Student: The target is a YjjG-family noncanonical pyrimidine nucleotidase from Butyrivibrio: MSKYKYLLFDIDDTLINFEKSFHNCAAKVLELGGCEITGRNVRRFKELNDIVWFSSGLEDIYEPYIKENYHRLYHKYVEDSLDKAINEFGLKGNYDDLMTCFNHSLGEEAHVNENAVKVLNILKDKYTLAVATNGLTIIQPYKLTKLPKVFDKIFISEEMNCMKPYPEYFKYITGYFNCQPEECLMIGDSLVNDIGGAGNSGIDSCYYNPGYLKKKAEIQPVYEIHDFVELLDIV

The starting binder is a nanobody: QVQLQESGGGLVQAGGSLRLSCKASGIIFRLFDMTWYRQAPGKERELVALIMTGGTAFTVDSVKGRFTISRDNVQNTVYLEMNNLKPEDTAVYYCNAEHETTDEQYWGQGTQVTVSS

Structure prediction before any mutation:
């Protein structure tokens, strides 16, 4: 009935809530490092992470230096974020244990989008479901920990040595499924990476926009939803 | 005037359950992170569980799986469900409210929990 056979989902701020998941992760790292767990300290850790993320340049995905060095810079962002937390909170203990906790707890303690879980359980019987995510192989698989086991494949940018929004990333996916771009729907929250990336590769896009953010004129999704259950009316 | 009023403590046998409550008045409850602490005789006060304004909840490893924190923003109350209680859980339990963005912080008077063998 739907022309789509393959539904591709982003993770962060699509299937899980990144901020709430990070708060859980921060609490685990603070506890392991011997620091008091308070709402203030947890929020401060998130602020430090944001400072490092924005100074990393990773959001400027079309910059040639960023494209060429994306995963190396991503590793550095993760290390610098933990280093800032260690310094600010006086975290104690083995650095490798703190880093392992930081890398794994974000996903293992993730705050899932419950409506996404419901929708995935309905759609798994009609469509091939996959994840399309920019990130590291040591981090991204853990983000599926609390999600239903319904995905045929997780397409991690580091493993593929390419990333959204670049055509190479999406071409790898259609090649993997031996399918046409028209048979795929990309569902995500990033106008540049998910919506723009899919559109430039001939893949229809569904913009998950629960916050009713304004779209850029040059990046127009095929569909827009504000609650994940609305996806059931599209596919 | 701000008040945090704990209740629900008492004496219970090991393996038993208690539900602590902390009712807040005089604050805009939904803007405060709520925390349960406990202090055993001769020991320093330690964190037990935190629930942030957005509903994110955390419990320390020593009580994970046994204790659950929750909040009711209509009743201005935070709860601690304590199951499978152990003698080492014996302590005075304190409710704490800390404003999410300012230095505003309040403490309850505490409620005694005693777990007998």
């Amino acid at each position: 009935m739907s022309k789509y056979k393959y539904l591709l989902f982003d993770i962060d701020d699509t299937l899980i809530n990144f901020e709430k998941s990070f708060h859980n992760c921060a609490a685990k790292v603070l506890e392991l490092g011997g620091c008091e767990i308070t709402g203030r300290n947890v929020r401060r850790f998130k602020e430090l992470n944001d400072i490092v993320w924005f100074s990393s340049g990773l959001e400027d995905i079309y910059e040639p230096y960023i494209k060429e060095n994306y995963h190396r810079l991503y590793h550095k962002y993760v290390e610098d974020s933990l280093d800032k937390a260690i310094n600010e909170f006086g975290l104690k203990g083995n650095y490798d244990d703190l880093m392992t906790c930081f890398n794994h707890s974000l996903g293992e303690e993730a705050h899932v989008n419950e409506n996404a879980v419901k929708v995935l359980n309905i759609l798994k019987d009609k469509y091939t479901l996959a994840v399309a995510t920019n990130g590291l192989t040591i981090i991204q698989p853990y983000k599926l920990t609390k999600l239903p086991k319904v995905f045929d494949k997780i397409f991690i940018s580091e493993e593929m040595n390419c990333m959204k929004p670049y055509p190479e990333y999406f071409k790898y996916i259609t090649g993997y499924f031996n399918c046409q771009p028209e048979e795929c729907l990309m569902i995500g929250d990033s106008l540049v990476n998910d919506i723009g990336g899919a559109g430039n590769s001939g893949i229809d896009s569904c913009y998950y926009n629960p916050g009713y953010l304004k779209k850029k004129a040059e990046i127009q999704p095929v569909y827009e939803i504000h609650d994940f259950v609305e996806l059931l009316d599209i596919v | 005037q701000v008040q945090l009023q704990e209740s629900g403590g008492g004496l219970v046998q090991a393996g038993g359950s208690l539900r602590l409550s902390c009712k807040a008045s005089g604050i805009i409850f939904r803007l405060f992170d709520m925390t349960w602490y406990r202090q055993a005789p001769g020991k320093e006060r330690e964190l037990v569980a935190l629930i942030m304004t957005g509903g994110t909840a955390f419990t320390v490893d020593s009580v994970k799986g046994r204790f659950t924190i929750s909040r009711d923003n209509v009743q201005n109350t935070v709860y601690l469900e304590m199951n499978n209680l152990k003698p080492e859980d014996t302590a005075v339990y304190y409710c704490n409210a800390e404003h999410e963005t300012t230095d505003e912080q309040y403490w309850g008077q505490g409620t005694q929990v005693t777990v007998s063998s």

Where do they meet?

Tutor: On a largely helical patch of the target, where Lys20, His23, Ala27, Lys28 and Glu31 lead into a loop at Glu36 to Thr38, followed by Gly39, Arg40, Val42 and Arg43. The binder's CDR2 supplies most of the packing, while acidic residues in CDR1 and CDR3 pair with the arginines. Numbering is sequential along each chain, not by an antibody scheme. Every verdict on binding is computed from the interface of a predicted structure, and nothing is measured.

Student: Do the binder mutations aspartate 33 to glutamine, alanine 57 to serine and phenylalanine 58 to valine make the association less stable?

Tutor: Yes, it is predicted to be far less stable. No reliable bound arrangement emerges. Originally, Asp33 forms a salt bridge with target Arg43, Ala57 grazes target Asn24, and Phe58 covers target Ala27, Lys28 and Ile37. Losing either the charge or the ring could matter.

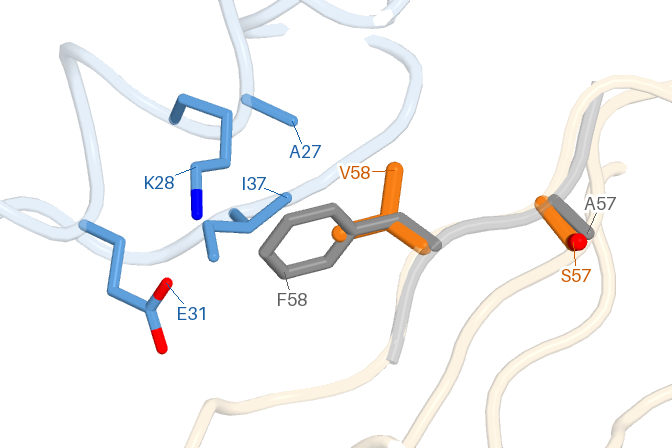
Phenylalanine 58 to valine and alanine 57 to serine, overlaid on the earlier pose, with old side chains gray, new ones orange, and target Ala27, Lys28, Glu31 and Ile37 blue. In every panel, a dashed line is a polar contact in that particular model; the text goes by what most predictions agree on, which may be fewer bonds.

Student: If methionine 52 to tyrosine were made, would binding suffer?

Tutor: Yes, predicted binding suffers badly, with no convincing placement. Flexible Met52 in CDR2 nestles among target His23, Gly39, Val42 and Arg43, where a rigid ring probably cannot fit.

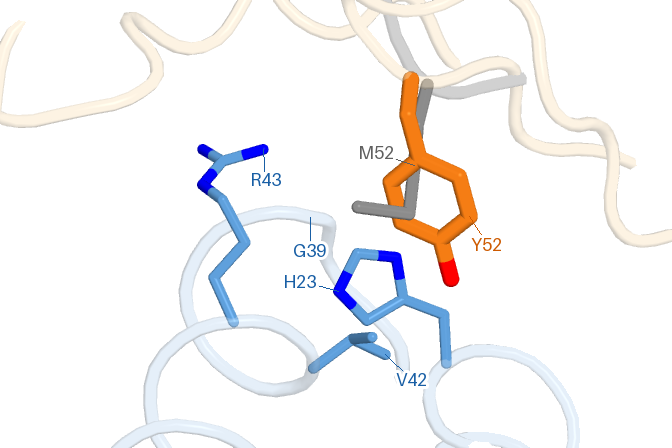
Methionine 52 to tyrosine, with target His23, Gly39, Val42 and Arg43.

Student: Is threonine 53 to tyrosine with glutamate 98 to lysine an upgrade?

Tutor: No, it's a large predicted downgrade, and the docking becomes uncertain. Thr53 normally hydrogen-bonds to target Arg43, and Glu98 pairs with target Arg40. Added bulk and charge repulsion are both plausible causes.

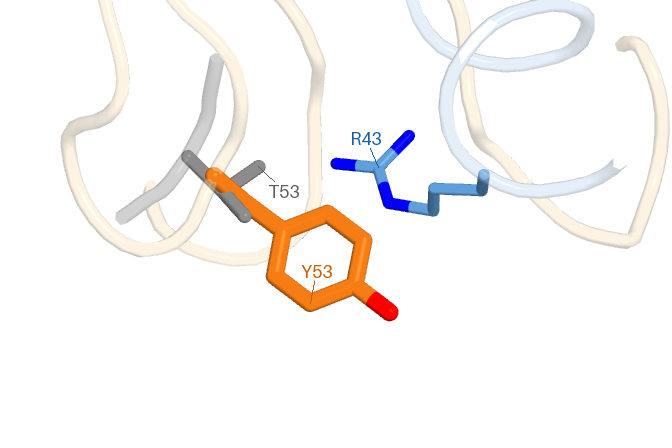
Threonine 53 to tyrosine, with target Arg43.

Student: Do leucine 50 to tryptophan, phenylalanine 58 to glutamine and glutamate 100 to serine destabilize the association?

Tutor: Yes, severely, in a prediction that yields no dependable complex. Leu50 originally rests on target Thr38 and Gly39, and Glu100 skims target Arg43. Tryptophan may crowd that surface while glutamine gives up Phe58's aromatic packing. The starting design remains the current lead.

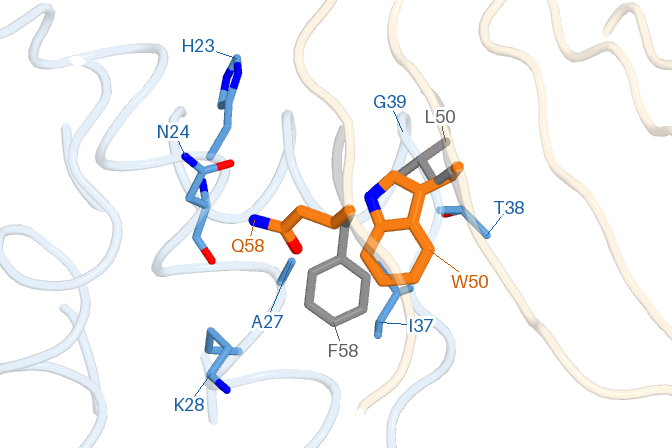
Phenylalanine 58 to glutamine and leucine 50 to tryptophan, overlaid on the earlier pose, with target Ala27, Lys28 and Ile37 to Gly39.

Student: With phenylalanine 58 to tyrosine and aspartate 103 to serine, would binding suffer?

Tutor: No, predicted binding improves, and this mutant becomes the current lead. Tyr58 keeps the ring's packing and adds a hydrogen bond to target Glu31. Binder Leu50, Thr56 and Val60 gain packing too. Together these may outweigh the lost salt bridges from binder positions 103 and 61 to target Arg40 and Lys28, and Thr102's lost backbone bond.

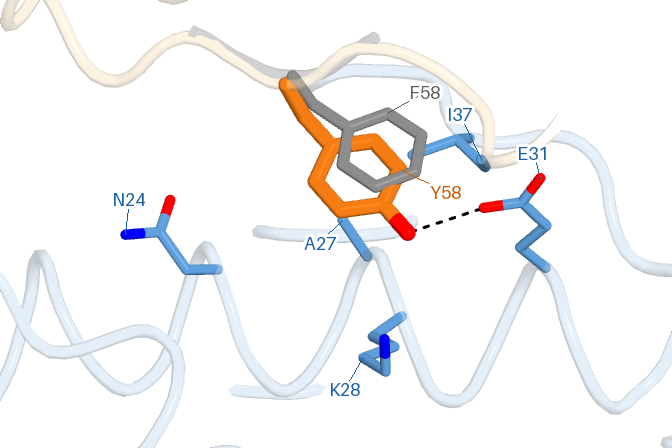
Phenylalanine 58 to tyrosine, with target Ala27, Lys28, Glu31 and Ile37.

Student: Is glutamate 98 to aspartate an upgrade over the current lead?

Tutor: No, it's a predicted downgrade. The shorter CDR3 side chain keeps its salt bridge to target Arg40 but stops lying against it, and binder Leu50 loses contacts. Reach seems to matter as well as charge.

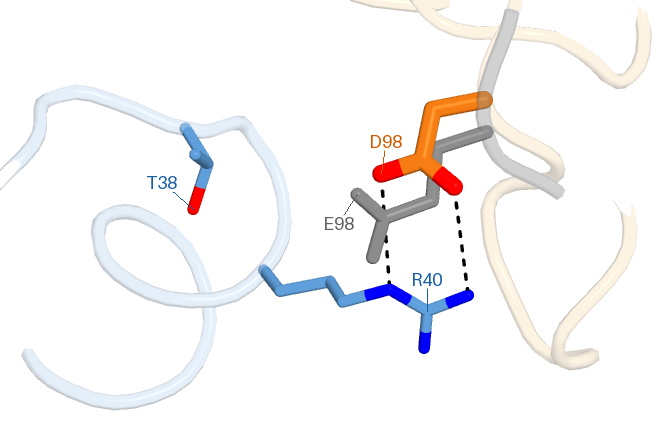
Glutamate 98 to aspartate, with target Thr38 and Arg40.

Student: Does threonine 56 to valine make the association less stable?

Tutor: No, the modelled association becomes more stable, so valine is kept. Replacing a hydroxyl with a methyl extends this CDR2 residue's packing from target His23 to Lys20 as well, perhaps because lysine's hydrocarbon stem suits a nonpolar neighbor.

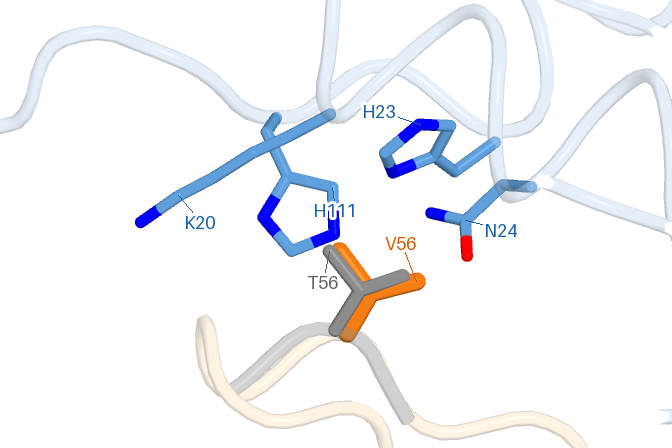
Threonine 56 to valine, with target Lys20, His23, Asn24 and His111.

Student: Would binding suffer from threonine 102 to asparagine?

Tutor: No, it is expected to hold steady. Thr102 has no lasting contact in the current lead, while Asn102 makes a backbone hydrogen bond with target Arg40. That brings no evident benefit, and the lead is unchanged.

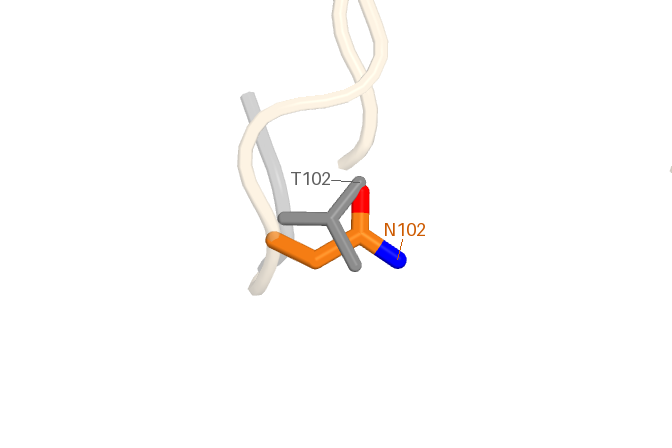
Threonine 102 to asparagine, with no target residue near enough to draw.

Student: Are tyrosine 58 to phenylalanine, threonine 101 to serine and serine 103 to aspartate an upgrade?

Tutor: No, they're a predicted downgrade. Asp103 regains its salt bridge to target Arg40, position 101 stays out of contact, and Phe58 still packs but cannot hydrogen-bond to target Glu31. The hydroxyl may be worth more than the bridge, though their effects aren't separated.

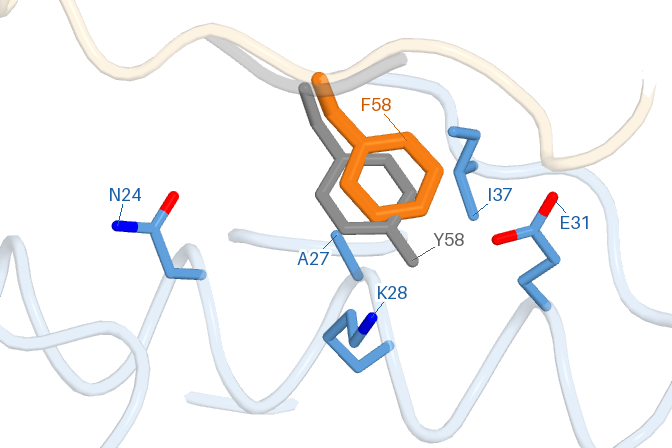
Tyrosine 58 to phenylalanine, with target Ala27, Lys28, Glu31 and Ile37.

Student: Does threonine 53 to tyrosine alone destabilize the association?

Tutor: Yes, computed stability falls. Target Arg43 loses both its hydrogen bond with Thr53 and a salt bridge with binder Glu100, and tyrosine finds no lasting partner. A small hydroxyl side chain apparently fits better.

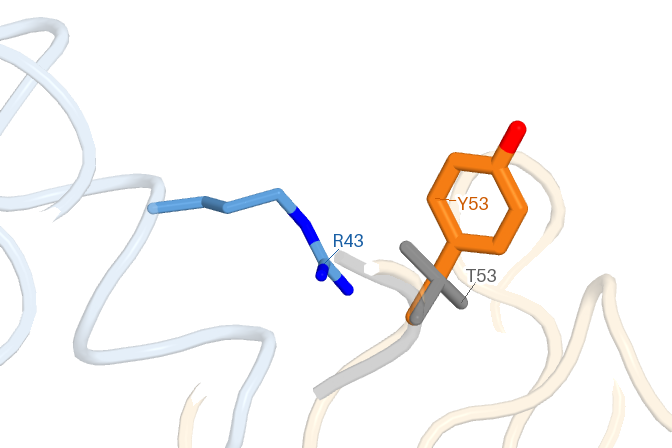
Threonine 53 to tyrosine, with target Arg43.

Student: With valine 56 to isoleucine, threonine 59 to proline and serine 103 to threonine, would binding suffer?

Tutor: Yes, predicted binding suffers greatly. Ile56 holds target Lys20 but loses His23, while positions 59 and 103 lose faint contacts with target Glu31 and Arg40. Proline might distort the backbone beside Tyr58, but the contacts alone don't explain so large a drop.

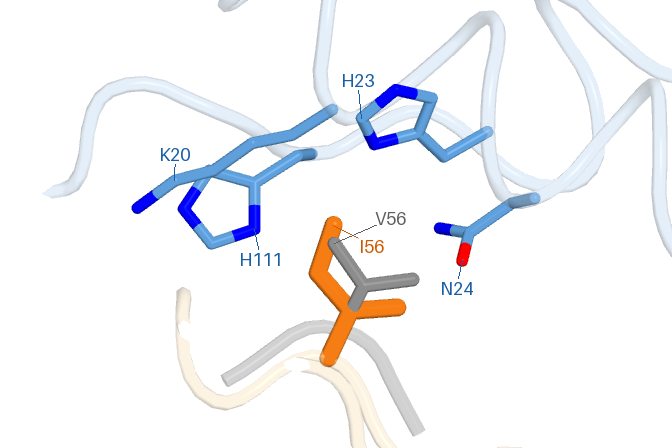
Valine 56 to isoleucine, with target Lys20, His23, Asn24 and His111.

Student: Are isoleucine 28 to threonine, glycine 54 to asparagine and threonine 102 to asparagine an upgrade?

Tutor: Yes, they're a predicted upgrade, and all three enter the current lead. Asn54 in CDR2 keeps glycine's backbone hydrogen bond with target Lys20, packs against that lysine, and hydrogen-bonds to target His23. Position 28 stays off the interface, and Asn102 makes the backbone bond that was neutral earlier. The new CDR2 contacts are suggestive, but this mutant doesn't isolate them.

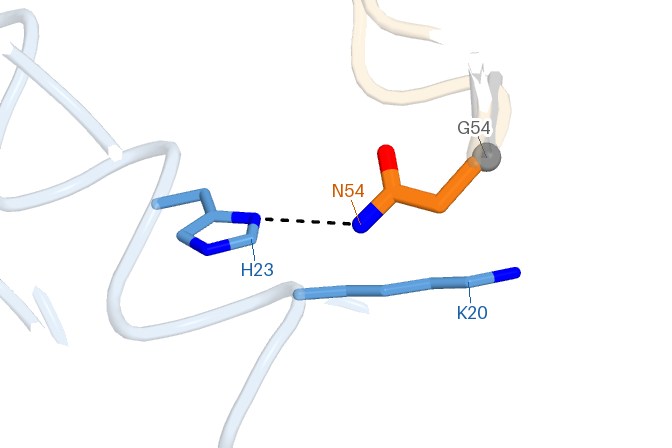
Glycine 54 to asparagine, with target Lys20 and His23.

Student: Does asparagine 54 to aspartate make the association less stable?

Tutor: Yes, predicted stability drops. Aspartate still touches target Lys20 and bonds to His23, but the backbone hydrogen bond disappears and no salt bridge replaces it. The neutral amide seems preferable, despite the nearby positive charge.

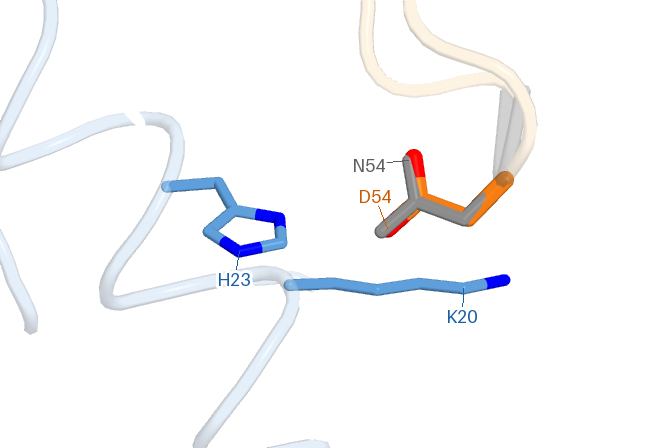
Asparagine 54 to aspartate, with target Lys20 and His23.

Student: Would binding suffer from valine 56 to alanine with tyrosine 58 to asparagine?

Tutor: Yes, it is expected to suffer. Ala56 hardly reaches target Lys20 and His23. Asn58 keeps target Ala27 and bonds to Asn24, but abandons Lys28, Glu31 and Ile37. The smaller pair probably covers too little surface.

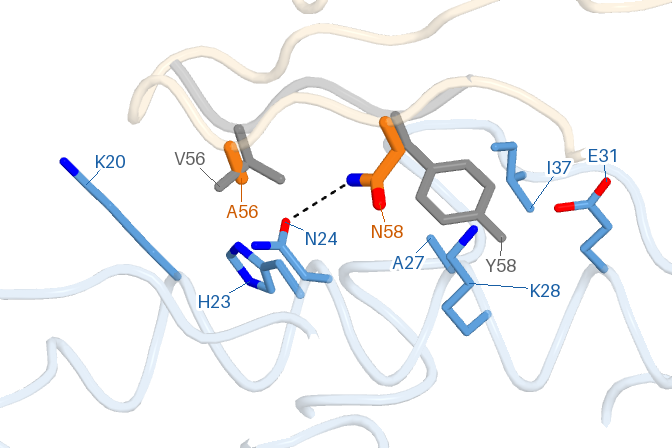
Tyrosine 58 to asparagine and valine 56 to alanine, with target Lys20, His23, Asn24, Ala27, Lys28, Glu31 and Ile37.

Student: Is asparagine 54 to glycine with tyrosine 58 to phenylalanine an upgrade?

Tutor: No, it's a steep predicted downgrade. The hydrogen bonds to target His23 and Glu31 vanish, as does binder Tyr37's bond to target Glu36. The ring still packs, suggesting that packing cannot substitute for these polar contacts.

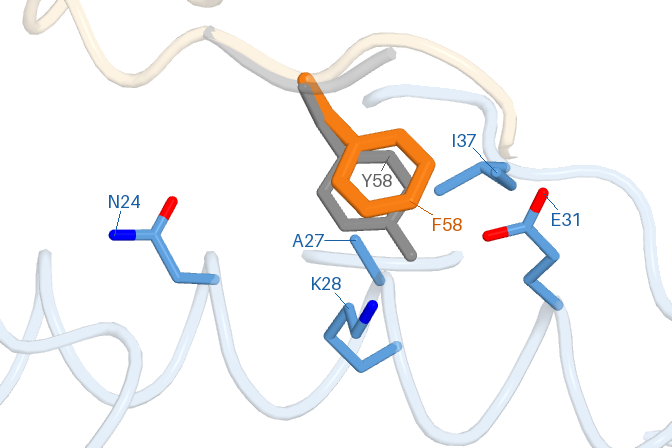
Tyrosine 58 to phenylalanine, with target Ala27, Lys28, Glu31 and Ile37.

Student: Does asparagine 54 to tryptophan destabilize the association?

Tutor: Yes, modelled stability falls sharply. Tryptophan spreads over target Glu19, Lys20 and His23 without asparagine's hydrogen bonds, and binder Val56 and Leu47 lose contacts. Its bulk may unsettle the surrounding fit.

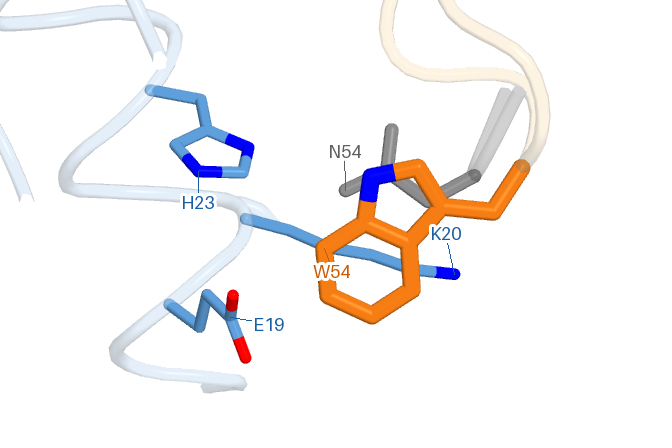
Asparagine 54 to tryptophan, with target Glu19, Lys20 and His23.

Student: If asparagine 102 to aspartate were made, would binding suffer?

Tutor: No, predicted binding holds steady, and the current lead stays. Both residues make a backbone hydrogen bond with target Arg40, which may be why the side chain matters little.

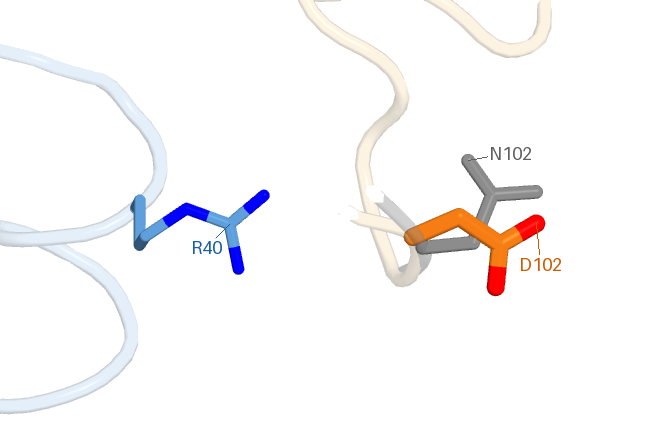
Asparagine 102 to aspartate, with target Arg40.

Student: Which design is best overall?

Tutor: The one carrying Thr28, Asn54, Val56, Tyr58, Asn102 and Ser103: QVQLQESGGGLVQAGGSLRLSCKASGITFRLFDMTWYRQAPGKERELVALIMTNGVAYTVDSVKGRFTISRDNVQNTVYLEMNNLKPEDTAVYYCNAEHETNSEQYWGQGTQVTVSS

It is predicted to bind far better than the start, with a confidently modelled interface.

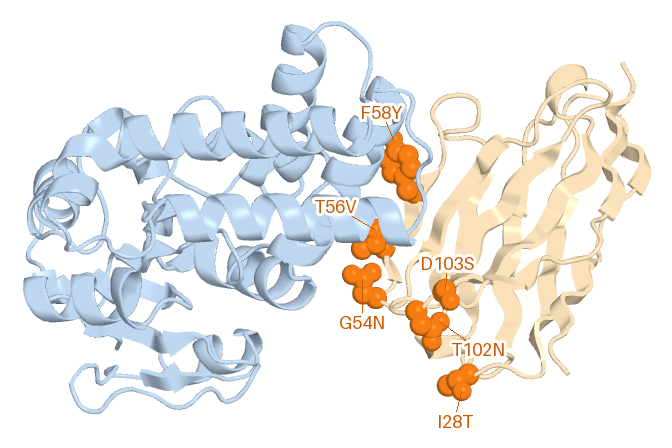
The final complex, with the target pale blue, the binder pale orange, and side chains that differ from the start as orange spheres.

Student: What does this target want from a binder?

Tutor: The predictions favor a closely fitted CDR2. That means flexible Met52 among target His23, Gly39, Val42 and Arg43, and small, polar Thr53 beside that arginine. Against target Lys20 and His23, they favor a neutral amide at 54 and compact, nonpolar valine at 56. The better designs also carry Tyr58, with its ring on target Ala27, Lys28 and Ile37 and its hydroxyl reaching Glu31, although that position never changes alone.

Around this core, binder Asp33 and Glu100 pair with target Arg43, and a full-length glutamate at 98 suits target Arg40. Position 102 tolerates several small polar residues. The predictions argue against aromatic bulk at 52, 53 or 54, aspartate at 54 or 98, and shrinking 56 and 58 together.